The target was a DUF1488 family protein from Pseudomonadota: MALSFSNPSRSYDGTKHGVWFWGYDNTREITFFVEDHVLMNFDSDLEADEAGVLASFDRHRDEILKFAMSLYVNDRRQALYTLH

The starting nanobody, numbered sequentially rather than by an antibody scheme, was: EVQLVESGGGLVQPGGSLTLSCAASGSDFSNDFLAWYRQAPGKKRELVAGISSSDVALYMDSVKGRFTISRDNAKNSVYLQMNSLRAEDTAVYYCTAIVETPSSNSFEFYWGQGTLVTVSS

All structures and outcomes here were computed predictions, and binding was never measured.

## Variant 1

The CDR2 mutation p.Ser52Asp was predicted to be severely damaging. The binder's Ser52 had rested against target Glu63, and with aspartate the nanobody could not be placed reliably. Repulsion between neighbouring carboxylates was a likely cause.

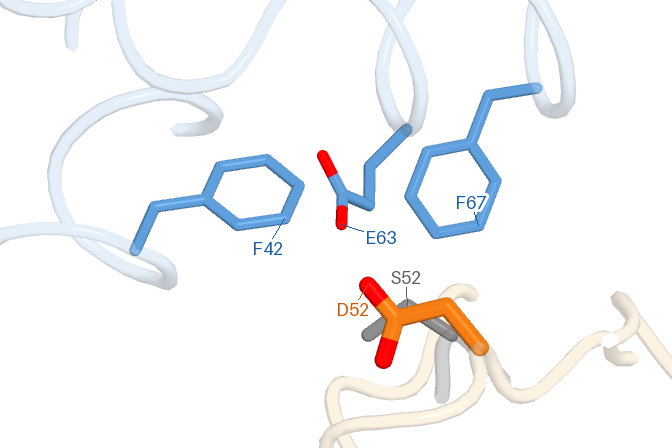
The p.Ser52Asp site, with the old side chain gray, the new one orange, and target Phe42, Glu63 and Phe67 blue. Only one of the repeated predictions is pictured each time, with dashes for its possible hydrogen bonds; only those that persist from model to model count as bonds in the text.

## Variant 2

With p.Phe33Val, p.Ser53Asp, p.Ser54Thr and p.Ile98Trp together, the modelled interface deteriorated. Binder Phe33 had contacted target Lys66, Phe67 and Ser70, while Ile98 met target Ser70 and Ser53 hydrogen-bonded to target Glu63. No dependable arrangement emerged. An acid near Glu63 or mismatched packing could have been responsible, but the four effects were inseparable.

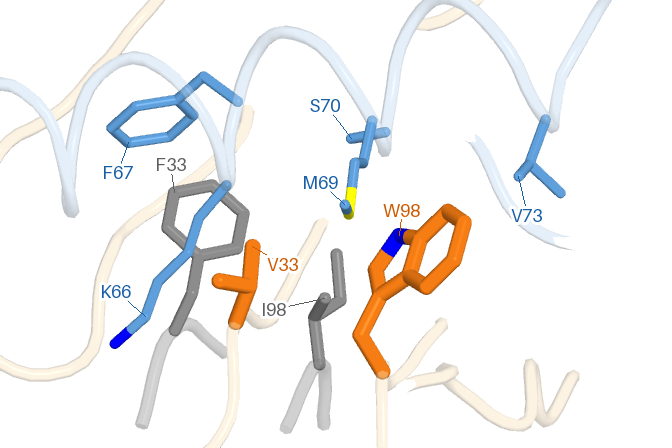
Mutations p.Phe33Val and p.Ile98Trp with target Lys66, Phe67, Met69 and Ser70.

## Variant 3

By the model, p.Gly50Met made the nanobody far less likely to bind. Its Gly50 had only grazed target Phe67, and the mutant's placement was uncertain. There may have been no room for a long side chain here.

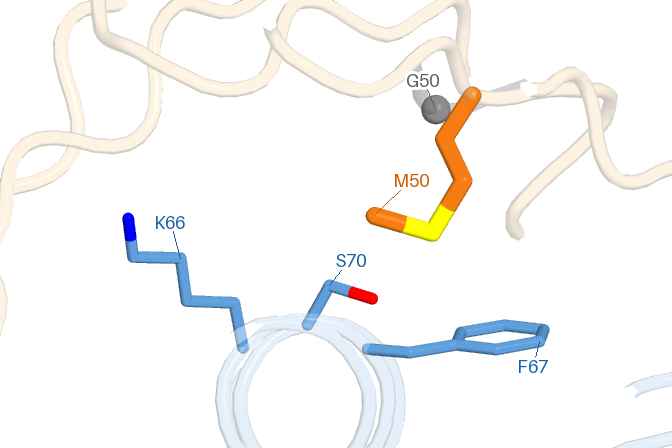
Mutation p.Gly50Met with target Lys66, Phe67 and Ser70.

## Variant 4

The mutation p.Leu58Met was predicted to be tolerated, with no clear gain. Methionine lay against target Phe67 as leucine had, although binder Phe33 lost contact with target Ser70. One hydrophobic chain apparently substituted for the other, and the starting design remained the running best.

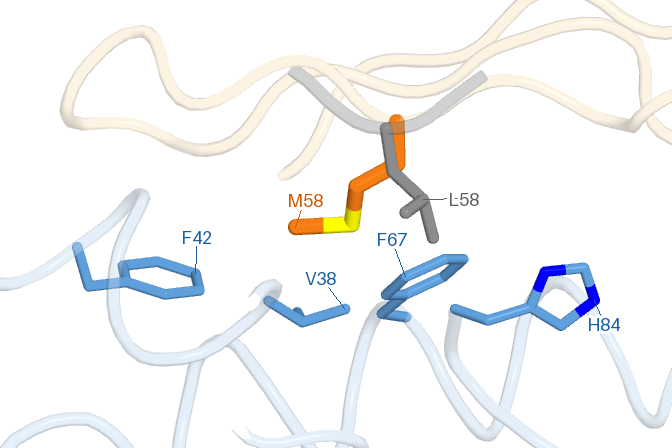
Mutation p.Leu58Met with target Val38, Phe42, Phe67 and His84.

## Variant 5

Predicted affinity was much lower with p.Phe33Ala. It removed the CDR1 ring that had covered target Lys66, Phe67 and Ser70, leaving no trustworthy model of the complex. A methyl group was probably too short to reach this helix.

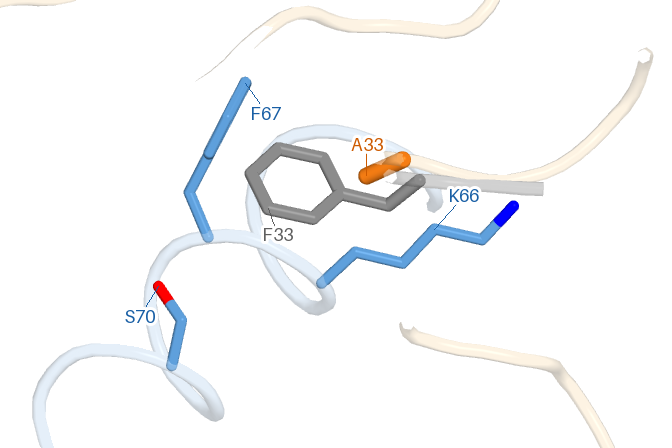
Mutation p.Phe33Ala with target Lys66, Phe67 and Ser70.

## Variant 6

Introducing p.Val56Phe lowered predicted affinity. The binder's compact Val56 had fitted against target Asn41 and Phe42. The mutant could not be positioned with confidence, perhaps because the ring was too bulky for that space.

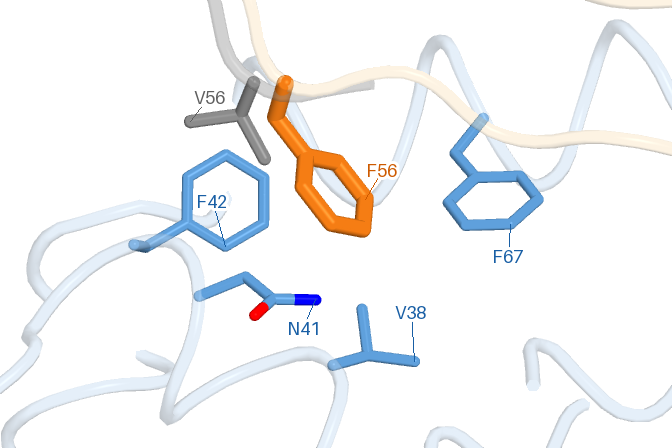
Mutation p.Val56Phe with target Val38, Asn41, Phe42 and Phe67.

## Variant 7

With p.Phe33Leu the modelled interface improved, giving a new running best. Leucine kept the contacts with target Lys66 and Phe67 but gave up Ser70. The backbones of binder Asn31 and Ser54 gained hydrogen bonds to target Lys66 and Glu63, respectively, and binder Ser52 reached target Phe67. Leucine seemed long enough to preserve packing, unlike alanine, yet small enough to let the neighbouring loops settle.

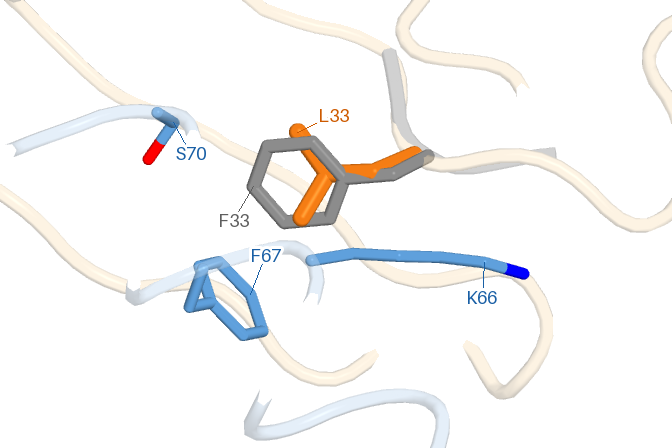
Mutation p.Phe33Leu with target Lys66, Phe67 and Ser70.

## Variant 8

Combining p.Ser52Lys, p.Leu58Tyr, p.Glu100Asn and p.Phe107Leu was predicted to be highly damaging. Binder Ser52 had hydrogen-bonded to target Glu63, while Leu58 and Phe107 each occupied a largely hydrophobic patch on the target. Removing the binder's Glu100 charge might have eased repulsion from target Asp62, but any benefit was hidden. With no reliable complex, blame could not be assigned.

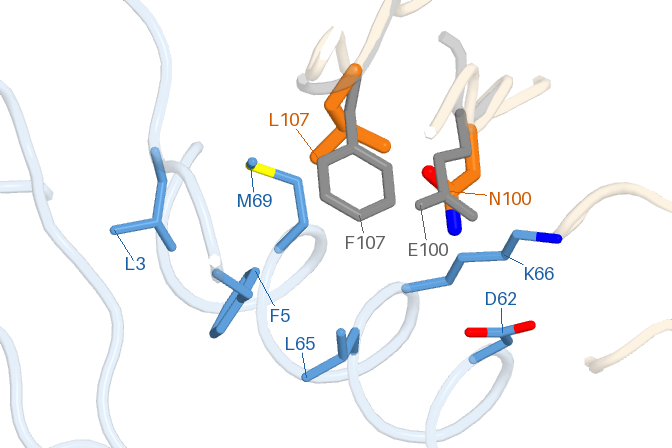
Mutations p.Phe107Leu and p.Glu100Asn, laid onto the earlier design's pose, with target Phe5, Asp62, Lys66 and Met69.

## Variant 9

The modelled interface deteriorated sharply with p.Phe107Arg. This CDR3 phenylalanine had nestled among target Phe5, Leu65, Lys66 and Met69, whereas the mutant found no convincing position. A charged group probably suited this greasy site poorly, especially beside a lysine.

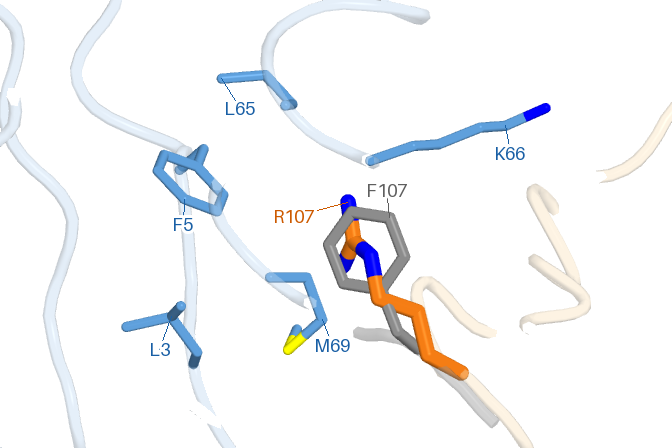
Mutation p.Phe107Arg with target Phe5, Leu65, Lys66 and Met69.

## Variant 10

Together, p.Ser54Lys, p.Leu58Val and p.Phe109Leu gave far lower predicted affinity. In the binder, Lys54 lost serine's hydrogen bonds to target Glu63, Val58 kept target Phe67 but not Val38 or Leu83, and Leu109 kept target Val73 but not Met69. Framework contacts shifted too. The loss plausibly reflected weakening at several sites.

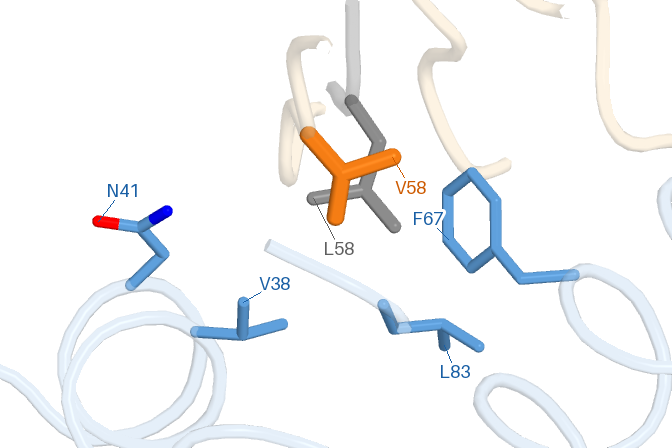
Mutation p.Leu58Val with target Val38, Phe67 and Leu83.

## Variant 11

The CDR3 mutations p.Glu100Asp, p.Ser104Pro and p.Asn105Gly made the nanobody far more likely to bind, by the model, and all entered the running best. Binder Asp100 remained near the acidic target Asp62 but gained a salt bridge to target Lys66, as did binder Asp32. Where asparagine had merely brushed the target, Gly105 formed a backbone-to-backbone hydrogen bond with target Phe5, perhaps helped by glycine's flexibility. Binder Pro104 made no lasting contact but may have shaped the loop. Some framework hydrogen bonds disappeared, and no single mutation could be credited with the gain.

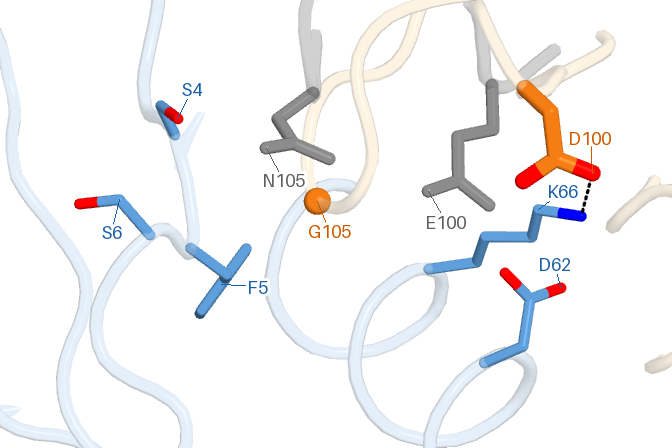
Mutations p.Asn105Gly and p.Glu100Asp with target Phe5, Asp62 and Lys66.

## Variant 12

The combination of p.Leu58Arg, p.Pro102Asp, p.Ser106Val and p.Phe109Met was predicted to be advantageous and became the running best. Binder Arg58 left target Val38, lay along Phe67 and Leu83, and hydrogen-bonded to the backbone of target His84, a role suited to its long stem and polar tip. Binder Met109 retained only target Val73, while Asp102 and Val106 had little or no contact. The framework gained hydrogen bonds to target Val73 and Asn74, although binder Asp32 lost its salt bridge. Individual contributions remained unresolved.

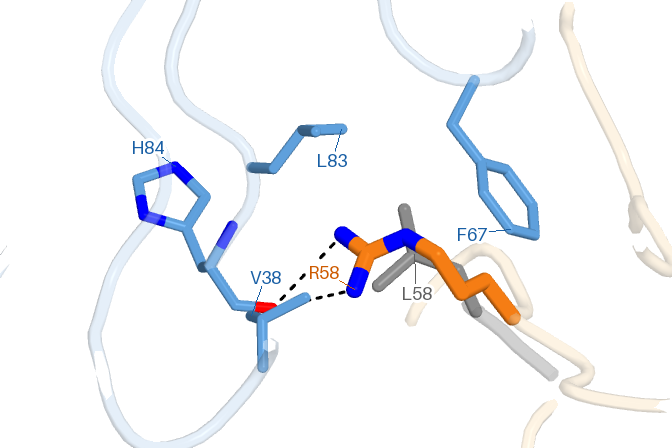
Mutation p.Leu58Arg with target Val38, Phe67, Leu83 and His84.

## Variant 13

With p.Ser52Asp, p.Arg58Lys and p.Asp100Arg, predicted affinity was much lower. The nanobody docked differently: its residues 52 and 58 lost steady contact, and Arg100 bonded to target Asn74 and Asp75 instead of Lys66. These new bonds belonged to a poorer arrangement. Aspartate at 52, already damaging alone, probably contributed.

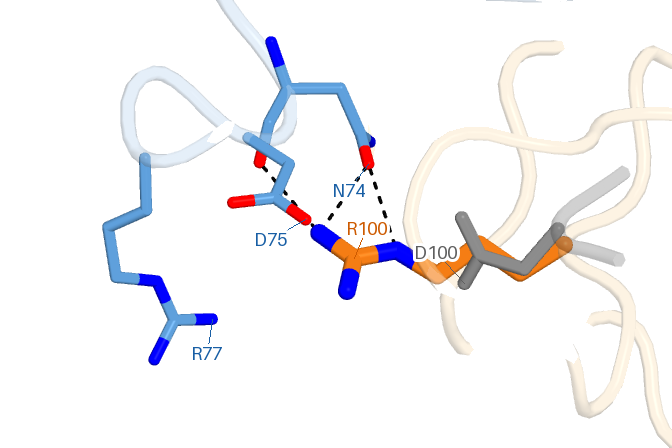
Mutation p.Asp100Arg, with the old binder laid onto the new pose, beside target Asn74, Asp75 and Arg77.

## Variant 14

A nanobody carrying p.Val56Thr, p.Asp100Phe and p.Gly105Trp was far less likely to bind, by the model. Its placement was unreliable, so the causes could only be inferred. Phenylalanine could not form the salt bridge to target Lys66, tryptophan may have disrupted backbone pairing with target Phe5, and threonine brought polarity beside target Phe42.

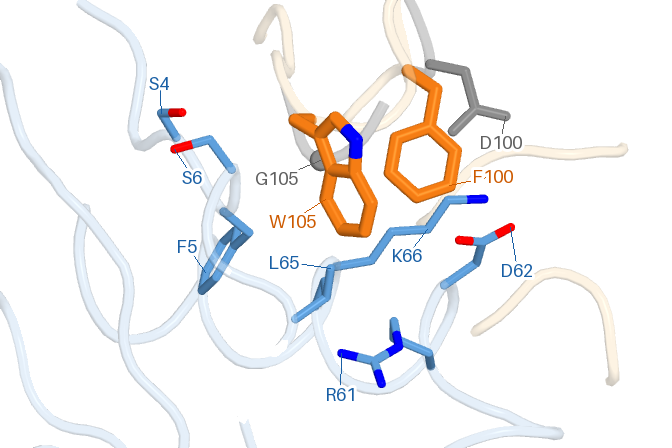
Mutations p.Gly105Trp and p.Asp100Phe with target Phe5, Asp62 and Lys66.

## Variant 15

On its own, p.Phe107Pro was predicted to be strongly damaging. Proline still touched target Phe5 and Met69 but no longer reached Leu65 or Lys66, and binder Ser52 lost its hold on target Glu63 and Phe67. The small, rigid ring probably underfilled the site, with effects extending to CDR2.

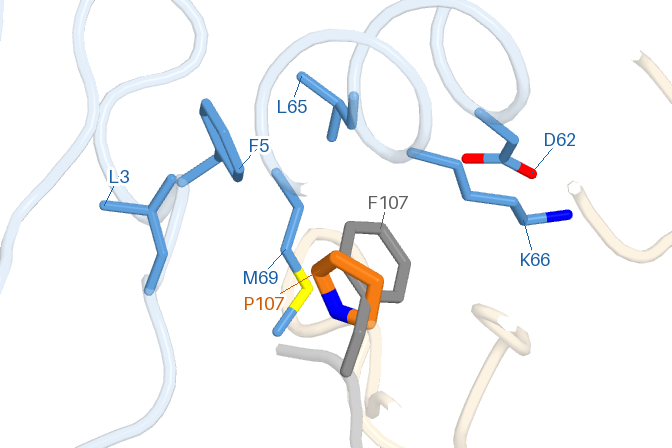
Mutation p.Phe107Pro with target Phe5, Leu65, Lys66 and Met69.

## Variant 16

After p.Arg58Ile, the modelled interface deteriorated. Isoleucine contacted target Val38 and Phe67 but lost Leu83 and the hydrogen bond to the His84 backbone, while framework contacts rearranged. This isolated mutation suggested that arginine's reach and polar tip mattered.

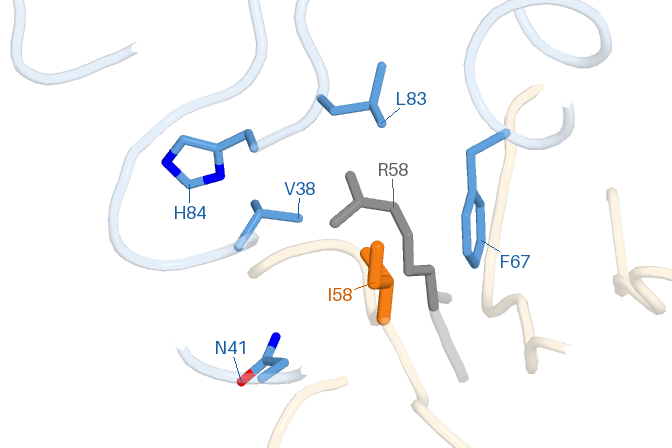
Mutation p.Arg58Ile with target Val38, Phe67, Leu83 and His84.

## Variant 17

The set p.Ser53Ala, p.Arg58Leu, p.Asp102Pro and p.Val106Glu yielded lower predicted affinity. Binder Ala53 made a backbone hydrogen bond to target Glu63, and Glu106 leaned on target Ser4. However, Leu58, like isoleucine, traded target Leu83 and His84 for Val38, a plausible but unisolated cause of the decline.

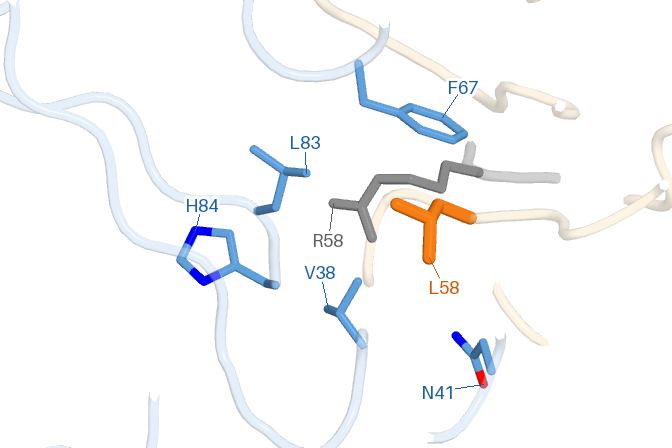
Mutation p.Arg58Leu with target Val38, Phe67, Leu83 and His84.

## The resulting design

Variant 12 was the best overall, with a confidently modelled interface, and was predicted to be far more likely to bind than the start. It carried p.Phe33Leu, p.Leu58Arg, p.Glu100Asp, p.Pro102Asp, p.Ser104Pro, p.Asn105Gly, p.Ser106Val and p.Phe109Met.

Its sequence was: EVQLVESGGGLVQPGGSLTLSCAASGSDFSNDLLAWYRQAPGKKRELVAGISSSDVARYMDSVKGRFTISRDNAKNSVYLQMNSLRAEDTAVYYCTAIVDTDSPGVFEMYWGQGTLVTVSS

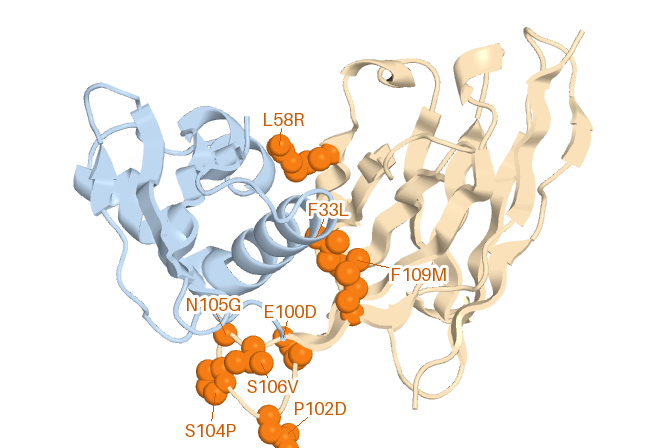
The whole final complex, with the target pale blue, the binder pale orange and side chains differing from the start as orange spheres.

The predictions favored well-fitted hydrophobic side chains along the target helix spanning Asp62 to Asn74: leucine at binder position 33 against Lys66 and Phe67, and phenylalanine at 107 among Phe5, Leu65 and Met69. Binder Val56 covered target Phe42, while framework Tyr37, Arg45 and Leu47 held the helix's far end.

They also favored specific polar partners: serines at binder positions 52 and 54 for target Glu63, and arginine at 58 for the target His84 backbone. Binder Asp100, Pro104 and Gly105 were favored as a group, supplying a salt bridge to target Lys66 and backbone pairing with Phe5.

In the binder, the predictions argued against an acid at 52, added bulk at 50 or 56, alanine at 33, isoleucine in place of Arg58, and arginine or proline at 107.